# Fitting a helical minibinder to the hydrophobic surface of RatA

How does a small protein cover a long, greasy surface that has polar groups along its edges? Nonpolar side chains must fit the shape of that surface, while any charge or hydrogen-bonding group taken out of water needs a new partner. We meet this problem on the ribosome association toxin RatA from Myxococcota.

Our target sequence, which may be one domain of the protein, is: MELNADADIPFDRARVFRAYRDELPKLVEFLPNIRRIDVVSREEPEPGVVEISNVWHGGGELPSAARVVLSDSMLGWRDQARWSEADYTCSWSIRTNSFTEAVRCEGVNRFVETEAGTRFEIRGVIEIDASKIAGVPKLLRSGINKTVTEYVCRKVTPNLIEVSRGLTRYLERQAKTSLATLS

We start from a 64-residue minibinder, an N-terminal loop followed by two helices: MKKKKDDLDWLIILNIILIGVVKMSKKDKKMLKKDGSEKSKELDKKLMQDHLNDIFAMIDKLEQ

Modelled complex:
Amino acid sequence: MELNADADIPFDRARVFRAYRDELPKLVEFLPNIRRIDVVSREEPEPGVVEISNVWHGGGELPSAARVVLSDSMLGWRDQARWSEADYTCSWSIRTNSFTEAVRCEGVNRFVETEAGTRFEIRGVIEIDASKIAGVPKLLRSGINKTVTEYVCRKVTPNLIEVSRGLTRYLERQAKTSLATLS
Amino acid sequence: MKKKKDDLDWLIILNIILIGVVKMSKKDKKMLKKDGSEKSKELDKKLMQDHLNDIFAMIDKLEQ
């Protein structure tokens, strides 16, 4: 199922792109439900291309009822990203810590220059494969795939918008800090 | 600046749903083995859909 989100960020494209690529762990205070982001590796296989592997640690403000059924390790994922500065894109894929084989989530982010700043475009796919979930009967797999994927997709879109808002708030604070330092 | 406390991360939501699916699949698997008729198969699909809807309603309450 397709994931589509767009956000306008009132900062120049190069600044937005580089902040997202290089400063992601510093965004955490502006990201609900994220405890920490760890950079596992950063490689530059060719000029203008950066490959980054991250570990995202969720469960920051988790309701007590949800904590009864979820462990901390289940709330994390690995993110493998390829950042291309030549076309201002990031291709990414996620490996969840739980149900890893049952979840496919990947896509491309584009950073488009606008008169007012930057348009951040997310285009991806999320799919659930019930054949990779233990104990699911064949008869029920297609219905589970469709129903779960549709529900999760509806819930993901607001979360993607919140990431963009978190980035904007981060950049605004940095601009305020820079002005205070110059005075 | 306060984070919005009622919205759950998509991965939290996904894990709650899939744990629920595993749990109810064990129950429905037992029922499927008892009767393989077309009527029984349609009932099993209905029960699974009702279970998913119950999980979704529970998640929506957690976000309140």
């Amino acid at each position: 199922m397709e994931l589509n989100a767009d956000a306008d960020i009132p900062f120049d494209r190069a600044r937005v792109f580089r902040a997202y690529r290089d400063e992601l762990p510093k965004l955490v205070e502006f990201l609900p439900n994220i405890r920490r982001i760890d950079v596992v590796s950063r490689e530059e296989p060719e000029p203008g291309v950066v490959e980054i592997s991250n570990v995202w640690h969720g469960g920051g403000e988790l309701p007590s009822a949800a904590r009864v059924v979820l462990s901390d390790s289940m709330l994390g994922w690995r993110d493998q990203a390829r950042w291309s500065e030549a076309d201002y894109t990031c291709s990414w894929s996620i490996r969840t810590n739980s149900f890893t084989e049952a979840v496919r989530c990947e896509g491309v982010n584009r950073f488009v220059e606008t008169e007012a700043g930057t348009r951040f475009e997310i285009r991806g796919v999320i799919e659930i494969d019930a054949s990779k979930i233990a104990g699911v009967p064949k008869l029920l797999r297609s219905g589970i795939n469709k129903t779960v994927t549709e529900y999760v997709c509806r819930k993901v879109t607001p979360n993607l918008i919140e990431v963009s808002r978190g980035l904007t708030r981060y950049l605004e604070r940095q601009a305020k800090t820079s002005l205070a330092t110059l005075s | 600046m306060k984070k919005k406390k009622d919205d759950l991360d998509w991965l939290i939501i996904l894990n709650i749903i899939l744990i629920g699916v595993v749990k109810m699949s064990k129950k429905d698997k037992k029922m499927l083995k008892k009767d393989g008729s077309e009527k029984s198969k349609e009932l099993d699909k209905k029960l699974m859909q009702d279970h998913l809807n119950d999980i979704f309603a529970m998640i929506d309450k957690l976000e309140q």

Every structure here is predicted, and every effect is a computed assessment of the interface that no experiment has confirmed. We compare each design with the best so far, which we call the working design.

## The binder's loop and helical faces

Our first design combines K4L, L8F, D9P and E63D. Binder K4 has no steady partner, L8 rests on target P63, D9 lies against target N33, and E63 forms a salt bridge with target K155. The set is predicted to diminish binding. It yields no reliable model of the complex, so we cannot single out a cause, and we keep the start.

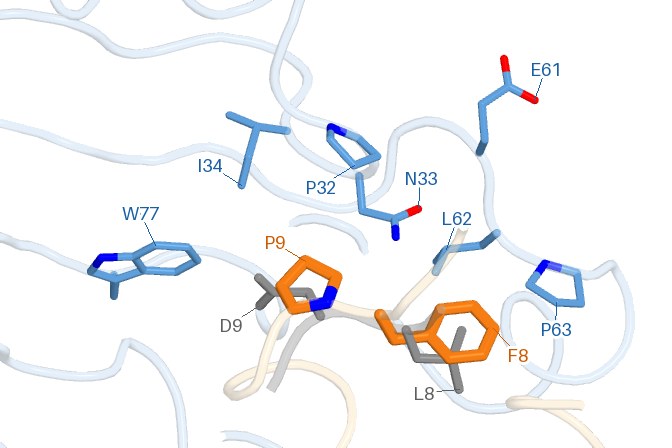
L8F and D9P near target N33, P63 and W77, with old side chains in gray, new ones in orange and target residues in blue. Here and below, any dashes link polar atoms that lie close in one sampled model; a bond that most other predictions lack is treated as absent in the text.

Now take L8I alone, reshaping the loop leucine that meets target P63. Predicted binding is about the same, and leucine stays. Isoleucine only grazes target N33, P63 and N159, which suggests that close packing here contributes little.

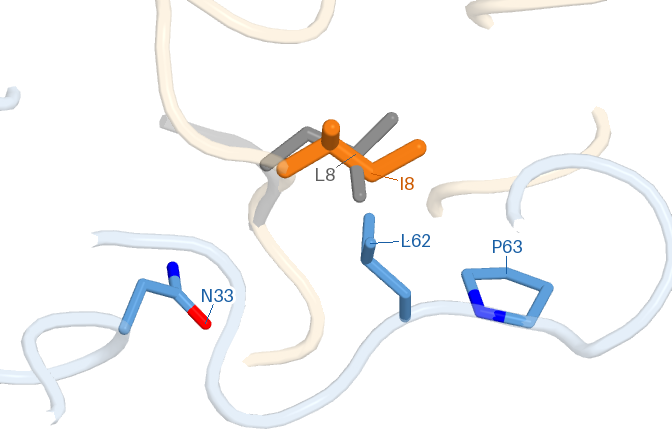
L8I beside target N33, L62 and P63.

Next, L8I comes with I12T, N15P and F56I. Besides the P63 contact, this involves binder I12, on target L62, L70 and L75; N15, hydrogen-bonded to the target's M74 backbone; and F56, on target T147 and Y151. The result is a far poorer predicted binder, with no dependable pose, and we discard it. Proline may disrupt the first helix and threonine offers less nonpolar surface, but their effects are not separated.

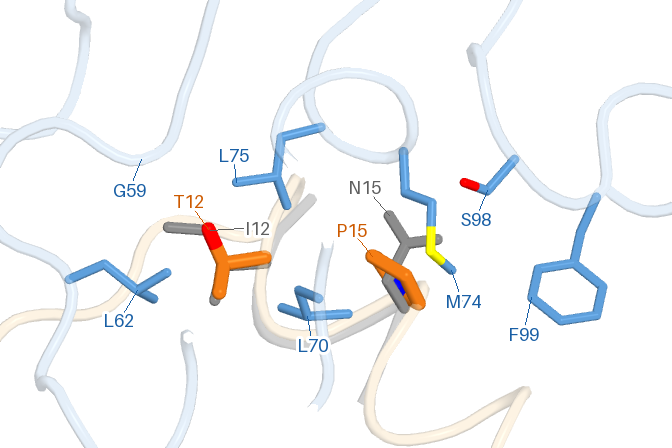
I12T and N15P among target L62, L70, M74 and L75.

Consider L11A, L14Y, N15T and E63K together. Binder L11 sits against target L75, G76, W77 and T96, L14 meets target V103, and N15 and E63 hold target M74 and K155, respectively. These mutations are expected to hurt badly, and none is kept. Without a trustworthy structure, we can only suspect disturbed packing, a lost hydrogen bond or repulsion between the new lysine and target K155.

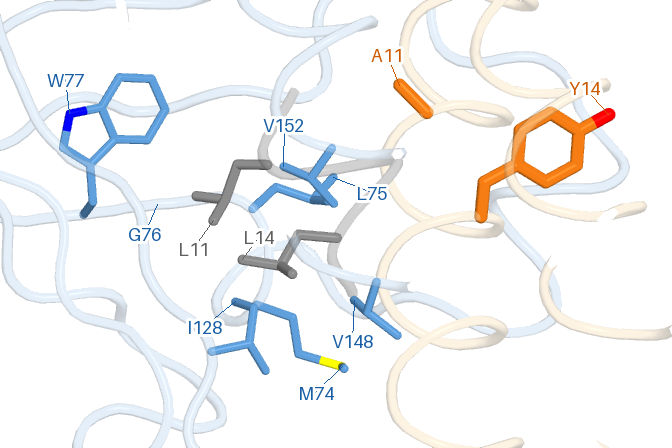
L11A and L14Y, laid onto the earlier design's pose, near target L75, W77, I128 and V152.

F56W enlarges the second-helix ring that lies on target T147 and Y151. It is predicted to diminish binding, so phenylalanine remains. The tryptophan cannot be placed with confidence; perhaps its indole is too bulky for this spot.

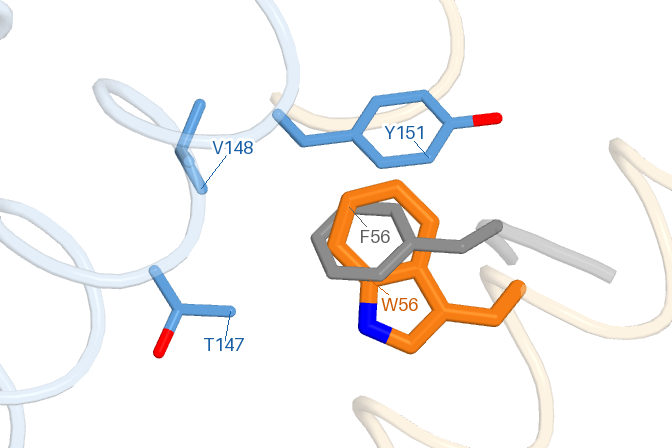
F56W beside target T147, V148 and Y151.

## The surfaces around target W77 and Y151

L11V shortens the first-helix residue that touches target L75, G76, W77 and T96. This is a better predicted binder, and it becomes the working design. Valine leans on target W77, while binder D9 gains packing on that same ring. Binder W10 also reaches target I94 and makes a backbone hydrogen bond to target N159. The smaller side chain apparently lets its neighbours settle closer.

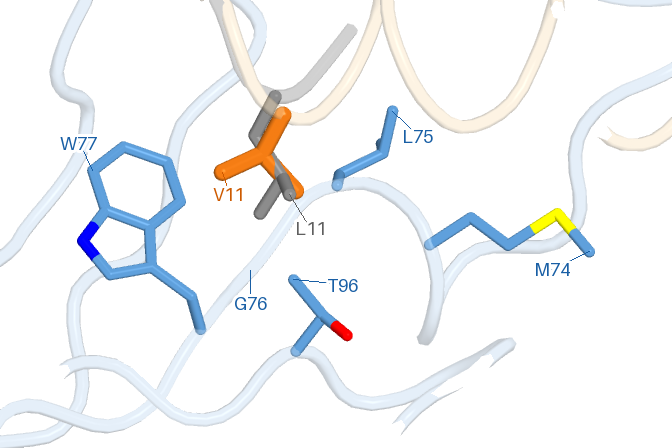
L11V against target L75, G76, W77 and T96.

On that background come K5M, F56A, D60E and E63K. Binder K5 just brushes target P32 and N33, and F56 covers target T147 and Y151. Binder D60 hydrogen-bonds to that tyrosine and, like E63, pairs with target K155. The combination is predicted to diminish binding sharply, and we drop it. No convincing pose emerges, though stripping away a ring while disturbing both acids could plausibly loosen the second helix's hold.

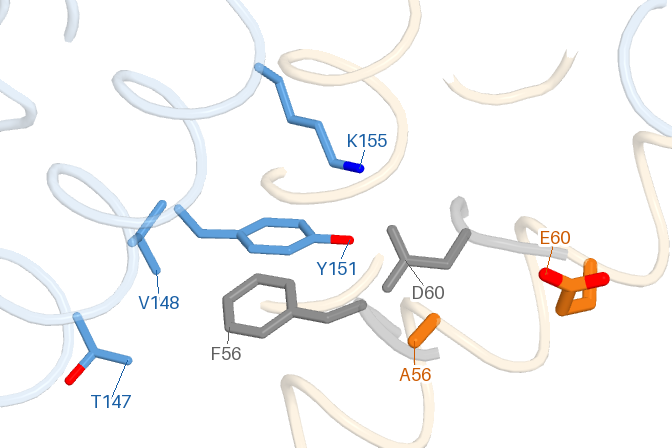
F56A and D60E facing target T147, Y151 and K155.

V11F puts an aromatic ring in place of the valine on target W77. It is expected to hurt a great deal, so valine stays. Phenylalanine touches target L75, G76, W77 and T96, much as leucine does, but binder W10, L14 and L18 lose their respective contacts with target C105, I128 and I133. Bulk here seems to prop the helix away from the surface. Notice that a side chain can touch more of the target while the interface as a whole suffers.

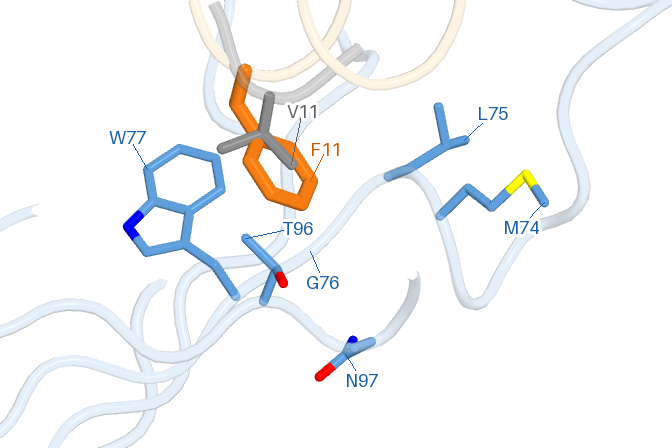
V11F against target L75, G76, W77 and T96.

D9P, now by itself, replaces a loop aspartate that lies on target W77 and hydrogen-bonds to the target's G59 backbone. The mutation is predicted to boost binding and joins L11V in the working design. Proline nestles against target N33 and W77, and binder W10 adds contact with target K155. It may help by stiffening the entrance to the helix and removing a partly buried charge. Its presence in our first, poorer design is thus a misleading guide to its effect here.

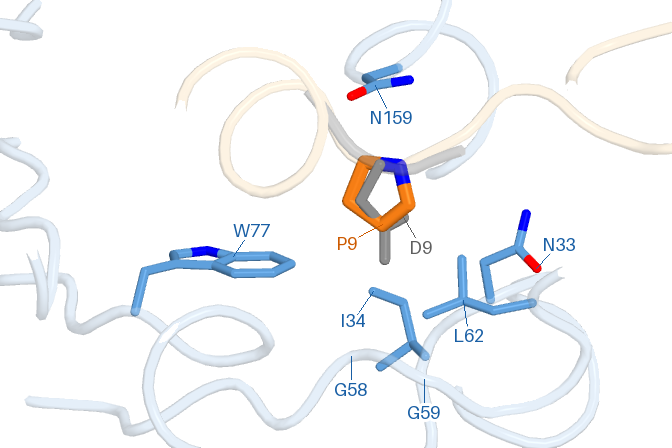
D9P near target N33, G59 and W77.

## The rim of the interface

Far along the first helix, D28I replaces an acid that hardly reaches target L140. This is expected to help, and we carry it forward. Isoleucine also makes only glancing contact, but binder K29 gains a hydrogen bond to the target's G135 backbone and packing on target P137, while binder K45 meets target L140. Removing a charge beside this nonpolar patch may let the surrounding residues fit better.

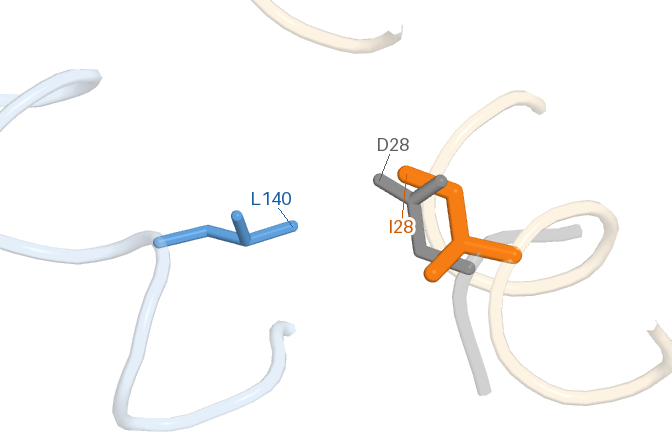
D28I beside target L140.

Back in the loop, D7I changes an aspartate that makes a backbone hydrogen bond to target N33 and sits near the like-charged target E162. Predicted binding hardly moves, so we leave the mutation out. Isoleucine contacts target P158 and E162, and binder I19 reaches target V69, but binder V11 leaves target T96. The gains and losses may cancel.

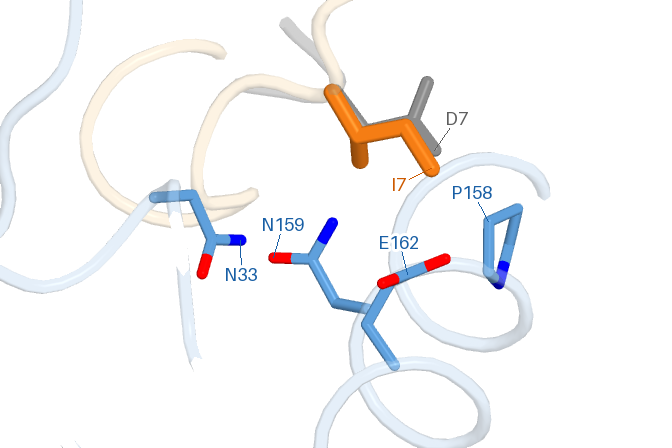
D7I near target N33, P158 and E162.

D6R reverses the charge of a binder aspartate close to target E61. It is expected neither to help nor to hurt, and the working design stands. Arginine lies on target P63. The original repulsion probably costs little at an edge where water can screen it.

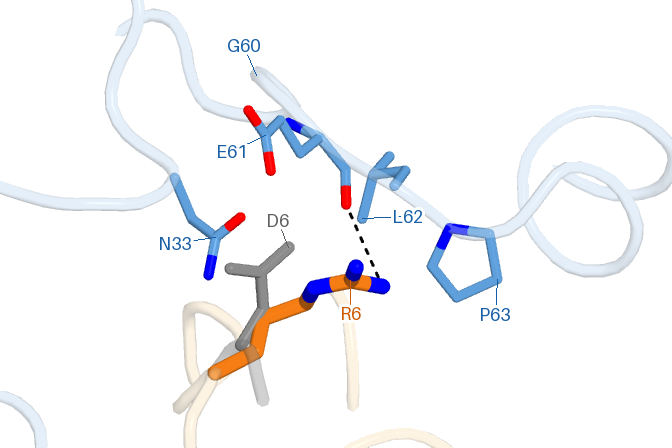
D6R near target N33, E61 and P63.

D6R then returns with D7K, D44G and I59L. Binder D6 and D7 lie near target E61 and E162, D44 skims target L140, and I59 rests on target Y151. Together they give a better predicted binder, and all four enter the working design. Binder K7 keeps the backbone bond to target N33, L59 stays on the tyrosine, and R6 and G44 scarcely touch the target. Binder I16, I19 and I28 gain packing on target A66, V69 and L140, although K29 lets go of target G135. Less negative charge near the target's acids may contribute, but no single mutation can take the credit.

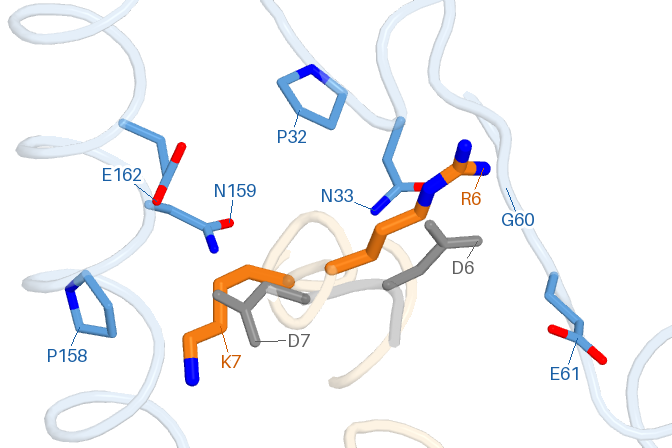
D7K and D6R near target N33, E61 and E162.

K29I exchanges the lysine lying on target P137 for a branched hydrocarbon. The prediction is essentially unchanged, and we retain lysine. Isoleucine covers the same proline, while binder V22 loses target F99. The contact with the proline seems to need only some nonpolar surface, which lysine's carbon chain already offers.

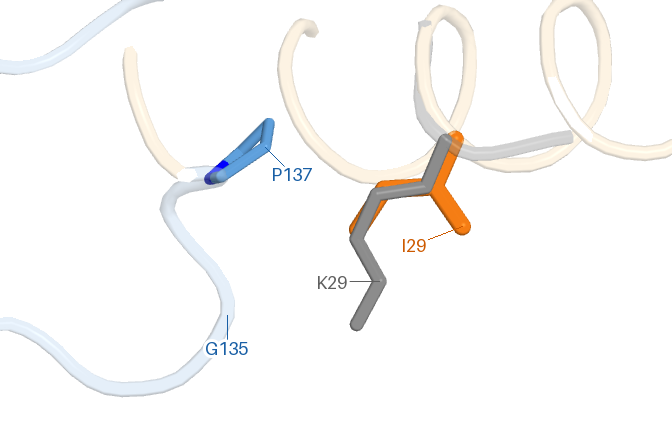
K29I beside target G135 and P137.

## The target's aromatic patches and polar edge

Another design joins L18F, K29R, F56I and L59F. Binder L18 touches target F99 and I133, K29 touches target P137, and F56 and L59 share target Y151, with F56 also on target T147. It is a comparable predicted binder, and we do not adopt it. Binder F18 extends to target A102, V103 and I128, and R29 bonds to the target's G135 backbone. Binder I56 and F59 both meet target Y151, but D60 loses its packing there. Gains on one helix may offset losses on the other.

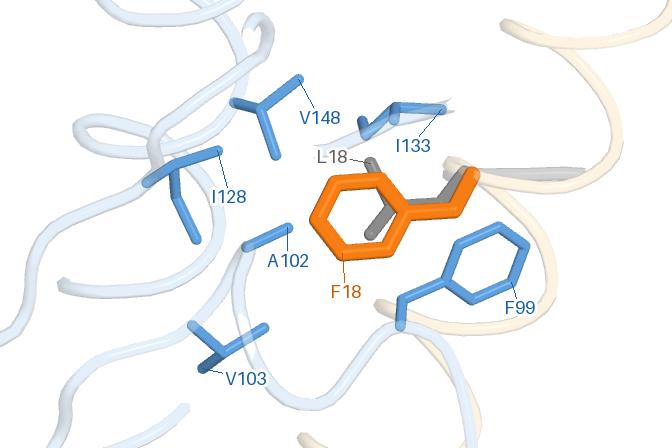
L18F among target F99, A102, V103, I128 and I133.

K7M removes the charge from the loop residue that makes a backbone hydrogen bond to target N33. No clear change in binding is predicted, so lysine remains. Methionine preserves the bond and adds contact with target P158, N159 and E162. As with D7I, extra packing on this edge appears to bring little, and a positive charge does not look essential.

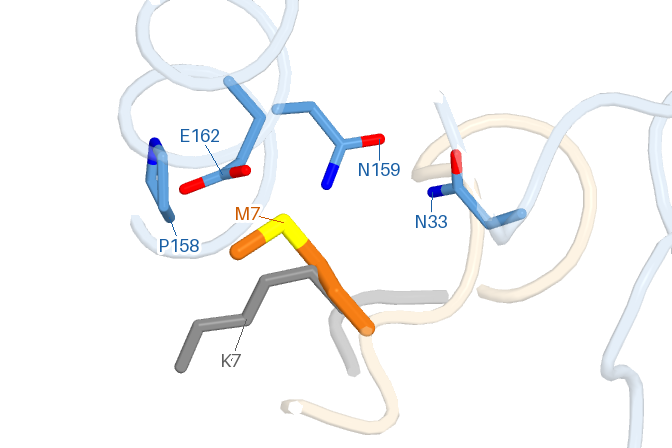
K7M near target N33, P158, N159 and E162.

F56V trims the ring on target T147 and Y151 to a small branched group. Predicted binding holds level, leaving the working design as it is. Valine keeps only the tyrosine contact; binder L52 gains target I144, and K45 loses target L140. Aromaticity seems dispensable here.

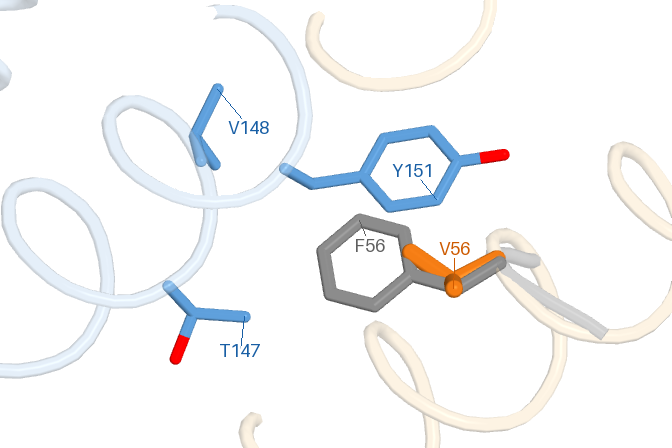
F56V beside target T147, V148 and Y151.

F56I replaces that same ring, on target T147 and Y151, with a side chain one carbon larger than valine. It too is expected to make little difference and is not kept. Isoleucine rests on the tyrosine, with the same shifts at binder L52 and K45. This suggests that the earlier large loss in a design containing F56I owes more to its companions, although the backgrounds differ.

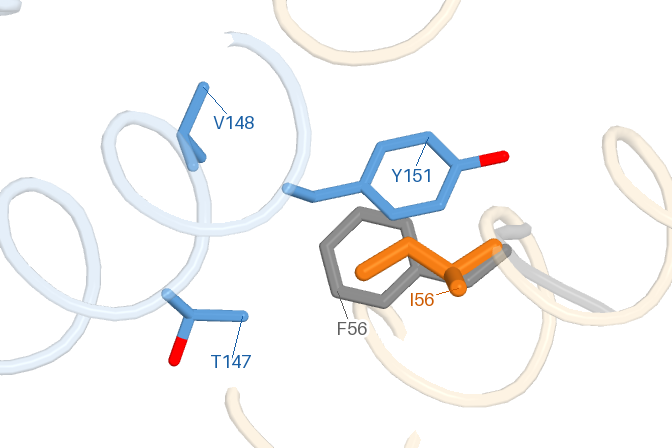
F56I beside target T147, V148 and Y151.

## The whole interface

The best design overall carries D6R, D7K, D9P, L11V, D28I, D44G and I59L. It is a far better predicted binder than the start, and its interface is modelled with confidence.

Its sequence is: MKKKKRKLPWVIILNIILIGVVKMSKKIKKMLKKDGSEKSKELGKKLMQDHLNDIFAMLDKLEQ

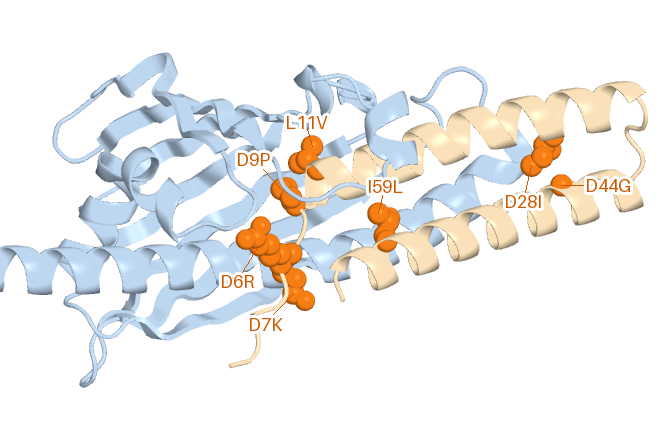
The final complex, with the target in pale blue, the binder in pale orange and side chains that differ from the start as orange spheres.

So what does RatA want? The predictions favor a continuous nonpolar face on the binder's first helix. Binder W10 sits among target I94, V103, C105, I126 and V156, and I12, L14 and I16 through I19 extend the packing, while N15 bonds to the target's M74 backbone. Those roles rest mainly on modelled contacts. Single mutations give firmer support to a compact valine at binder position 11, proline at 9, and isoleucine over aspartate at 28.

On the second helix, the favored designs cover target Y151 with hydrophobic residues at 56 and 59, and pair binder D60 and E63 with target K155. Phenylalanine, isoleucine and valine all serve at 56, and binder positions 6, 7 and 29 accept varied chemistry.

The predictions argue against phenylalanine at 11 and tryptophan at 56. Less certainly, because the mutations come in groups, they also disfavor proline within the first helix and lysine at 63. Above all, they favor side chains sized to let the whole helix lie against the target.